Designing a minibinder against a Fournierella DUF6514 family protein

Target, a DUF6514 family protein from Fournierella sp.: MTAAVNEAPKAKHTFQYLPLAQVTRARGSKKFYPTYGLQVIADGFELFRLNDVTMDMVMMVRMANMCNEGNLEPCHLYEVIDNFFGGE

Starting binder, 90 residues: PSLEINVKNMTASQLIVVIHLLRRLGRRNDPEYREALRRFIEQVPDLTAAEAADLYDIIEGVFAEVGGLEDLDDEELEVLRALIEKINSN

Predicted complex (target, then binder):
């Protein structure tokens, strides 16, 4: 049985979430520190970026992989970030 | 974290993604939200009636999710009106 029987065809995006290595300056410091943001892409086109999400590269990569695997809708992105990093 | 959005060159369906995000964040008064609405409206004439019908269903759902359809401002209502006009234009 084809999916066409159960729902009308709708425009659907393939979303990609790519970690961004960034350099930022801590308040009151002259040193630059690595931080990680996120680039959000729909069908090969950049929609937006989040800057300065976390300093934890490994957790950022894990979160991005989860978002990509589930084709996360960007409207839910902040909830996912909160679940991964909200205790910080 | 800080959010950077440039709505220039987005397709109508990509604009709905940004509109949805910004509504869930409570940012209906942000310049990027208002620009996304304006750019969406500018693209409606280029849609087919079928595309307009599909996008109408999607964006109406987005608007109804937070605040309900009765709380839409004039610019948000114009989005819906422009789509309806396109759907009916033959």
């Amino acid at each position: 049985m084809t999916a066409a029987v159960n729902e009308a065809p709708k425009a659907k995006h393939t979303f990609q979430y790519l970690p961004l290595a960034q350099v930022t300056r801590a308040r009151g410091s002259k040193k630059f520190y690595p931080t990680y943001g996120l680039q959000v892409i729909a069908d090969g086109f950049e929609l937006f970026r989040l800057n300065d999400v976390t300093m934890d590269m490994v957790m950022m990569v894990r979160m991005a992989n989860m978002c990509n695997e589930g084709n996360l809708e960007p409207c839910h992105l902040y909830e996912v970030i909160d679940n991964f990093f909200g205790g910080e | 974290p800080s959010l950077e959005i440039n709505v220039k060159n987005m397709t109508a369906s990509q604009l709905i993604v940004v509109i949805h995000l910004l509504r869930r964040l409570g940012r209906r008064n942000d310049p990027e939200y208002r620009e996304a609405l304006r750019r969406f409206i500018e693209q409606v004439p280029d849609l087919t009636a079928a595309e307009a019908a599909d996008l109408y269903d999607i964006i109406e759902g987005v608007f109804a999710e937070v605040g309900g359809l009765e709380d839409l401002d004039d610019e948000e209502l114009e989005v819906l009106r422009a789509l309806i006009e396109k759907i009916n234009s033959n």

The site combines a target strand edge, around Arg49 and Asn51, with a largely nonpolar surface that includes Phe45, Leu47, Phe48 and the helical residues Cys75 and Tyr78. The binder pairs its first strand with that edge and lays its first helix across the surface. All structures and effects on binding described here are computed by a model, not measured.

Candidate 1. What does L25E, in the binder's first helix, do to the starting design? Result: It ranks far worse. Leu25 rests against the target's Tyr78, whereas the glutamate version has no reliable placement on the target. A charged carboxylate is probably a poor substitute for leucine against an aromatic ring.

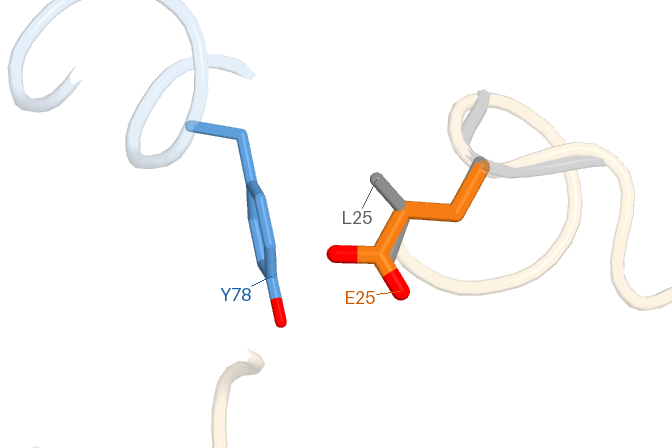
L25E beside target Tyr78, with the old side chain gray, the new one orange and target residues blue. These views use one predicted model apiece and draw its polar contacts as dashes; the description keeps to bonds found in a majority of the models.

Candidate 2. How does P1S+E4R, at the binder's N-terminus and first strand, fare? Result: It scores far below the starting design. Pro1 originally touches target Val53, while Glu4 pairs its backbone with Arg49 and hydrogen-bonds to Asn51. The model cannot settle on a complex for the candidate. Arg4 might repel Arg49, but the two replacements cannot be judged separately.

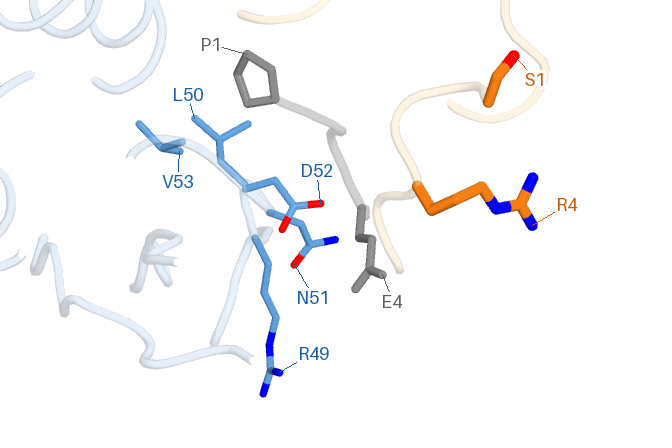
P1S+E4R near target Arg49, Asn51 and Val53.

Candidate 3. What follows from Q14E in the first helix? Result: Binding is predicted to weaken. Gln14 lies against target Phe45 and Leu47; Glu14 keeps only Phe45, and the binder shifts. Its Val17 and Leu21 find extra contacts, but Ser2 loses a hydrogen bond to Asn51, Asn9 leaves Phe45 and Met10 leaves Leu47. This nonpolar patch seems to accept a neutral amide more readily than a charge.

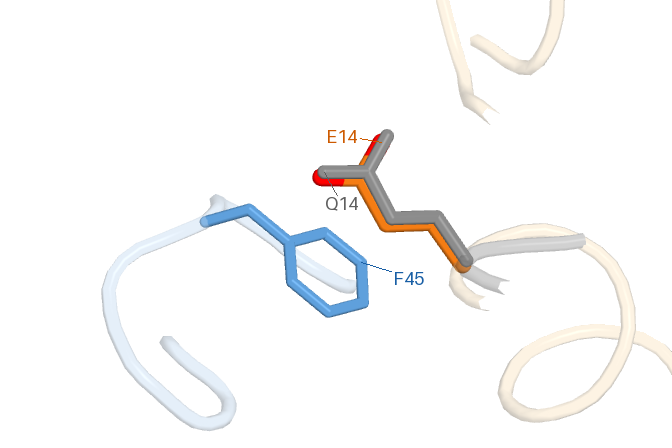
Q14E beside target Phe45, with the old binder laid onto the new pose.

Candidate 4. How does S13N+Q14M, in the same helix, compare? Result: The pair ranks worse than the starting design. Ser13 hydrogen-bonds to target His13, which Asn13 only grazes. Met14 preserves the contacts with Phe45 and Leu47, although the binder's Met10 loses Phe45. The missing hydrogen bonds could explain the decline, but neither replacement is tested alone.

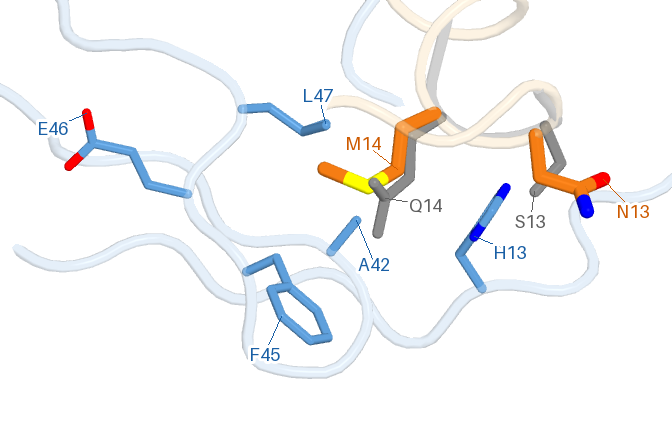
S13N+Q14M near target His13, Phe45 and Leu47.

Candidate 5. What is the effect of P1N at the N-terminus? Result: The candidate scores below the starting design. Both proline and asparagine touch target Val53, so the contacts alone do not explain the difference. A polar amide may suit valine less well than proline's hydrocarbon ring does.

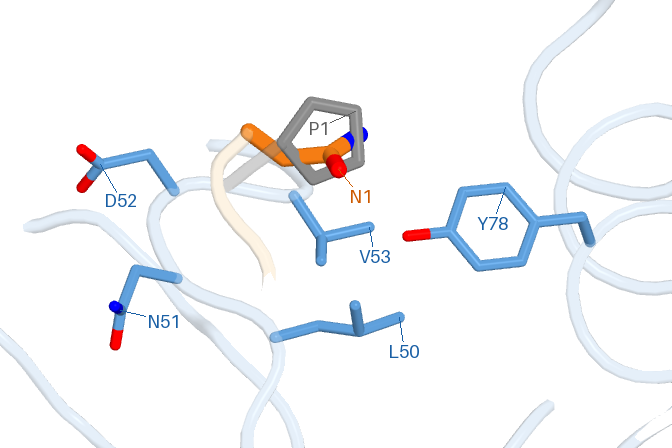
P1N near target Val53 and Tyr78.

Candidate 6. Where does E4L, in the first strand, rank? Result: It ranks worse. Leu4 retains the backbone pairing with target Arg49, but its side chain cannot make Glu4's hydrogen bond to Asn51. That polar link appears to contribute something beyond the strand pairing.

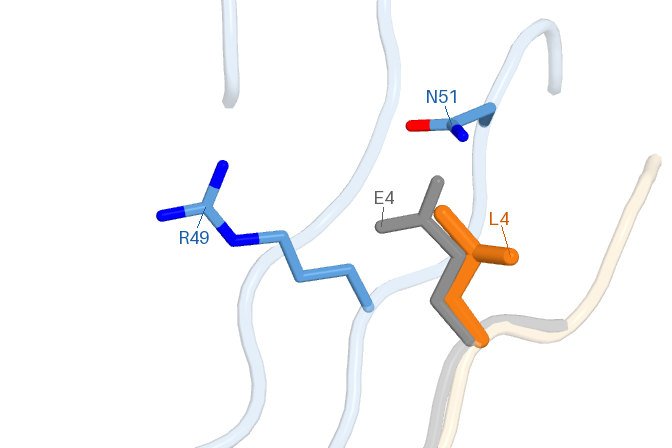
E4L beside target Arg49 and Asn51.

Candidate 7. What happens with I5F, in the loop after that strand? Result: The replacement is predicted to weaken binding. Phe5 meets target Phe48 just as Ile5 does. Elsewhere, the binder's Leu3 gains Tyr78, and its Asn6 touches Phe45 and hydrogen-bonds to the Glu46 backbone. These added contacts leave the decline unexplained.

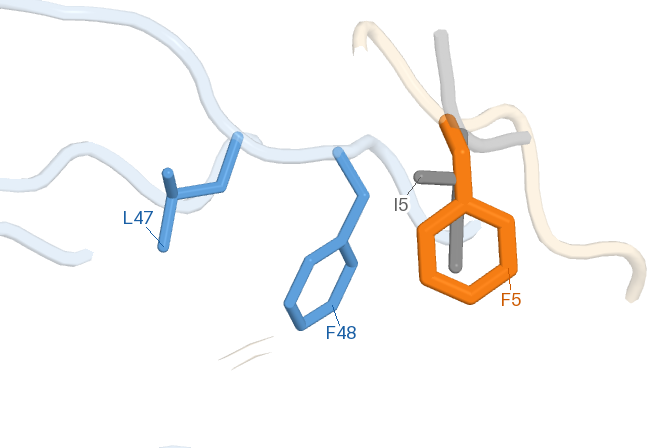
I5F beside target Leu47 and Phe48.

Candidate 8. What is the effect of P1M at the N-terminus? Result: It scores above the starting design and is carried forward as the best design so far. Proline touches only target Val53, while methionine also reaches Tyr78 and Ile81. Its long, flexible, nonpolar side chain probably covers hydrophobic surface that proline and asparagine cannot reach.

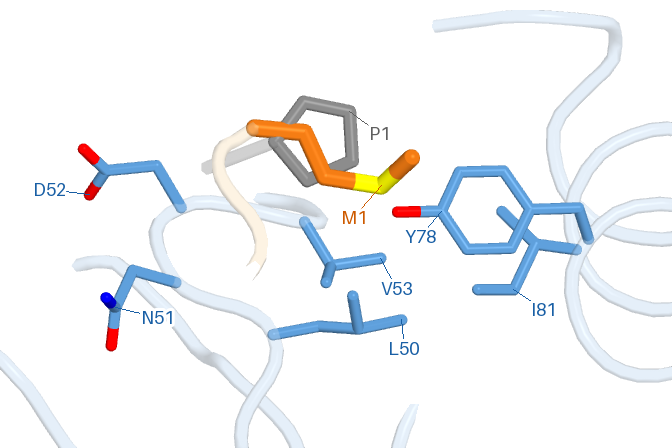
P1M among target Val53, Tyr78 and Ile81.

Candidate 9. How does L3V, in the first strand, fare? Result: It ranks far worse than the best design so far. Valine touches target Phe48 and Leu50, as leucine does, so no lost partner accounts for the drop. The shorter, beta-branched side chain may fill the space between them less well.

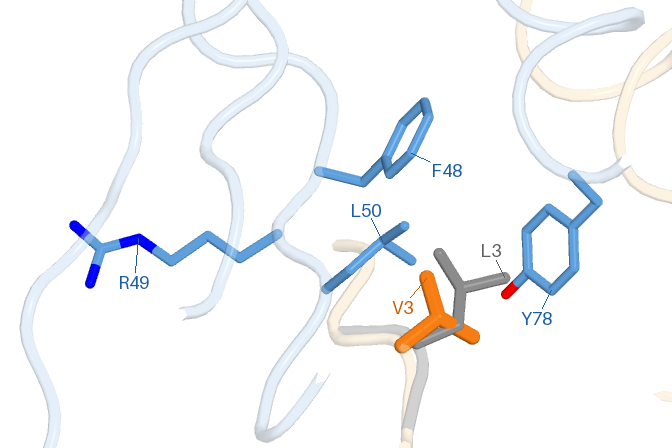
L3V beside target Phe48 and Leu50.

Candidate 10. What follows from L3Y+Q14Y, in the first strand and first helix? Result: Predicted binding weakens sharply. Leu3 normally sits against target Phe48 and Leu50, and Gln14 against Phe45 and Leu47. With both tyrosines, the binding arrangement becomes uncertain. Bulky rings may crowd these sites, though either replacement could be responsible.

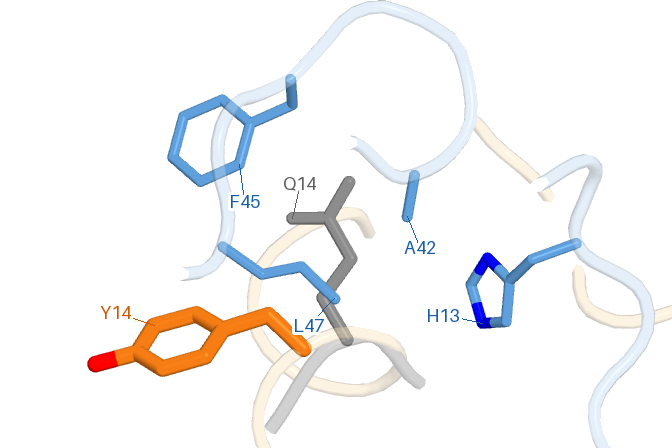
The Q14Y replacement near target Phe45 and Leu47.

Candidate 11. Where does H20F, in the first helix, rank? Result: It scores far below the best design so far. His20 contacts target Cys75, but the phenylalanine version yields no dependable complex. Histidine's smaller, polar ring may matter here, although the Cys75 contact does not reveal why.

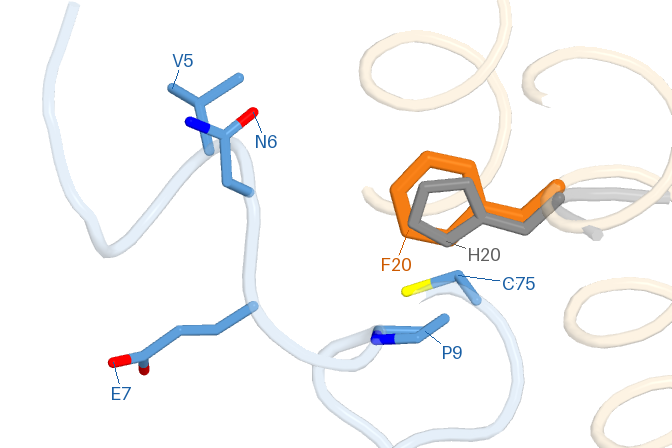
H20F near target Cys75 and Pro9.

Candidate 12. How does M1P+Y56F, at the N-terminus and in the third helix, compare? Result: It ranks worse. Restoring proline keeps target Val53 but gives up Tyr78 and Ile81. Neither residue at binder position 56 touches the target consistently. Given candidate 8, losing methionine is the likely cause, and the effect of Y56F remains unknown.

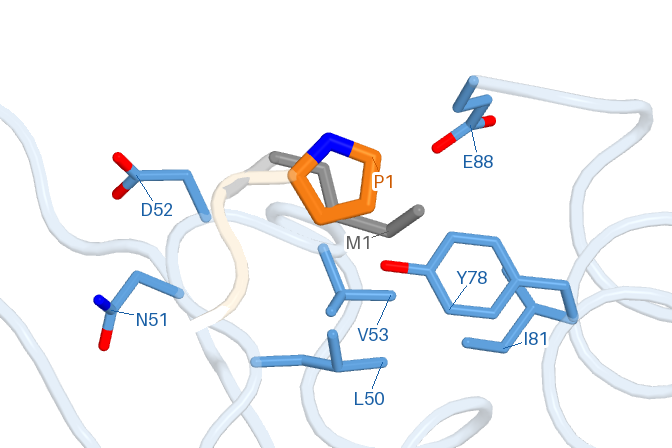
The M1P replacement near target Val53, Tyr78 and Ile81.

Candidate 13. What happens with L3F+R27F, in the first strand and the loop after the first helix? Result: A large loss of binding is predicted. Phe3 still meets target Phe48 and Leu50, while Phe27 lacks even Arg27's faint contact with Tyr78. The binder's Met1 loses Ile81, and its Asn9 and Met10 both lose Phe45. A larger ring at position 3 might unsettle the fit, but R27F could contribute too.

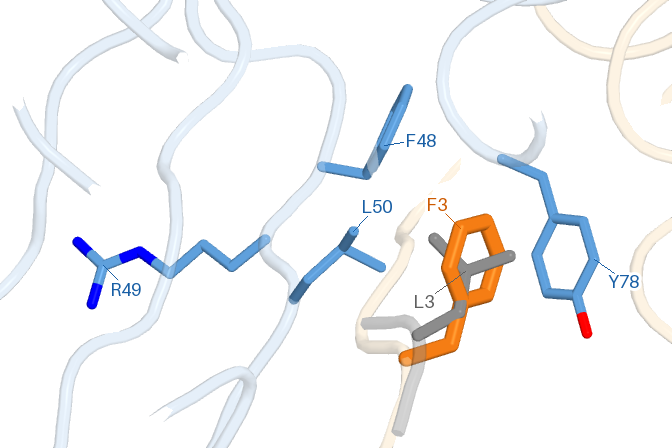
The L3F replacement beside target Phe48 and Leu50.

Candidate 14. How does N9R+L25D, before and within the first helix, fare? Result: The pair ranks far worse. Asn9 ordinarily touches target Phe45 and Leu25 touches Tyr78; the candidate cannot be placed with confidence. As in candidate 1, an acid replaces a leucine facing an aromatic ring. That may be enough, leaving Arg9's role unresolved.

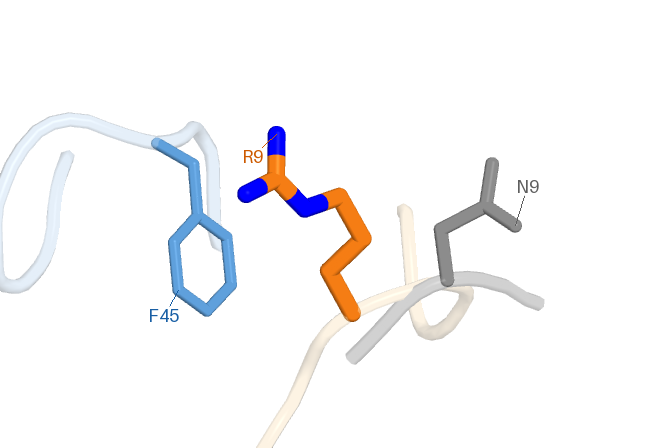
The N9R replacement beside target Phe45.

Candidate 15. What does Q14E do now that the binder carries Met1? Result: It scores below the best design so far. As in candidate 3, glutamate keeps target Phe45 but loses Leu47, and the binder shifts with the same gains and losses elsewhere. Met1 apparently does not make a negative charge here any more suitable.

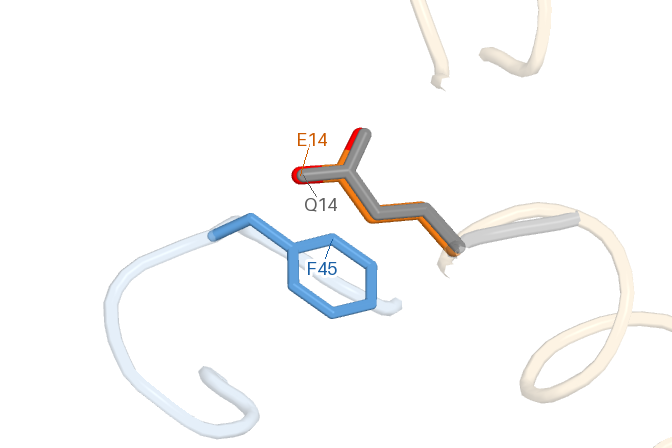
Q14E near target Phe45, with the old binder overlaid on the new pose.

Candidate 16. Where does S2P+Q14R, in the first strand and first helix, rank? Result: It ranks far worse, with no trustworthy pose. Ser2 pairs its backbone with target Asn51 and makes a further hydrogen bond to it, whereas proline has neither a backbone NH nor a hydroxyl. Arginine also brings charge to Gln14's place against Phe45 and Leu47. Either change could plausibly disrupt the interface.

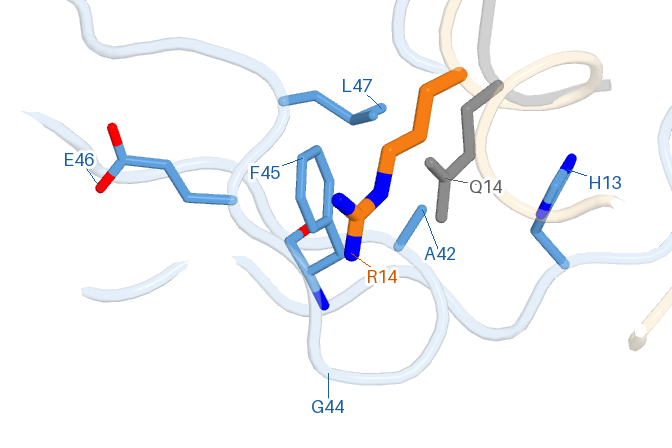
The Q14R replacement near target Phe45 and Leu47.

Candidate 17. What follows from I58R+I84R, in the third and fourth helices? Result: The pair is predicted to strengthen binding and becomes the best design so far. Ile58 touches target Pro9 and Lys10, while Arg58 lies against Lys12 instead. The binder's Asp54 gains a salt bridge to Lys12, and Ser13 loses its backbone hydrogen bond to His13 while keeping another. Position 84 has no lasting target contact before or after. The salt bridge may explain the gain, but neither arginine can be credited alone.

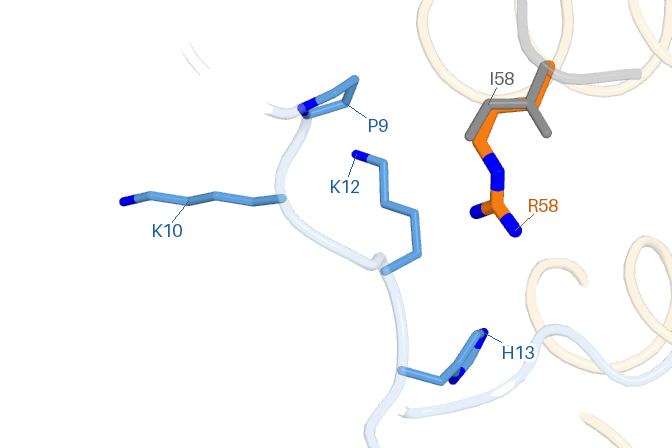
The I58R replacement near target Pro9, Lys10 and Lys12.

Candidate 18. What is the effect of T48S, in a binder loop? Result: It ranks about the same and is not kept. Neither threonine nor serine consistently contacts the target, so removing a methyl group here would be expected to matter little.

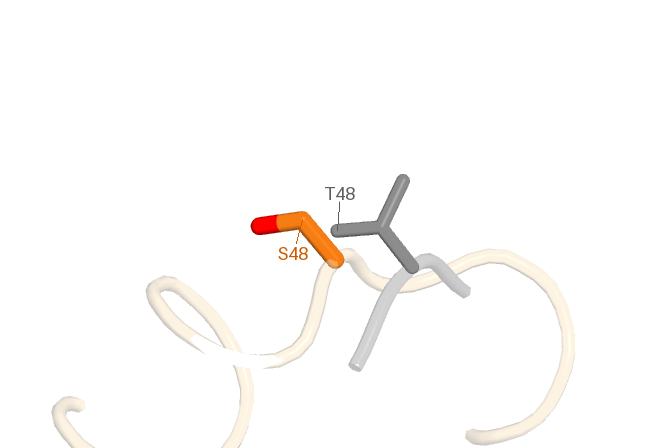
T48S, with no target residue close enough to be drawn.

The best design overall is candidate 17, carrying P1M+I58R+I84R. It ranks better than the starting design, and its interface is predicted with confidence.

Final sequence: MSLEINVKNMTASQLIVVIHLLRRLGRRNDPEYREALRRFIEQVPDLTAAEAADLYDRIEGVFAEVGGLEDLDDEELEVLRALREKINSN

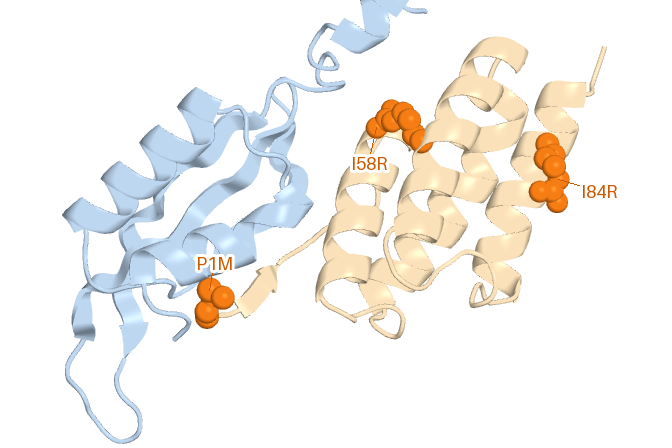
The whole final complex, with the target pale blue, the binder pale orange and side chains that differ from the start as orange spheres.

For this target, the predictions favor a paired strand flanked by well-fitted nonpolar side chains. Binder position 1 does best with methionine reaching target Val53, Tyr78 and Ile81. Ser2 and Glu4 supply backbone pairing and polar links to Asn51. Leucine is preferred at position 3, against Phe48 and Leu50, and isoleucine at position 5, against Phe48.

Around the first helix, the favored design keeps nonpolar Met10, Val17, Leu21 and Leu25 on the target surface running from Phe45 to Tyr78. It also retains Ser13 bonded to target His13, neutral Gln14 over Phe45 and Leu47, His20 beside Cys75, and Arg24 in a salt bridge with Glu79. Met10, Val17, Leu21 and Arg24 are never varied, so their importance is inferred from contacts. Arg58 and Arg84 are favored as a pair, accompanied by a salt bridge from binder Asp54 to target Lys12.

The predictions argue against acids at binder positions 14 and 25, asparagine at 1, valine at 3, leucine at 4, and phenylalanine at 5 or 20. Proline at 2 and aromatic rings at 3 also look risky, though they appear only alongside other replacements.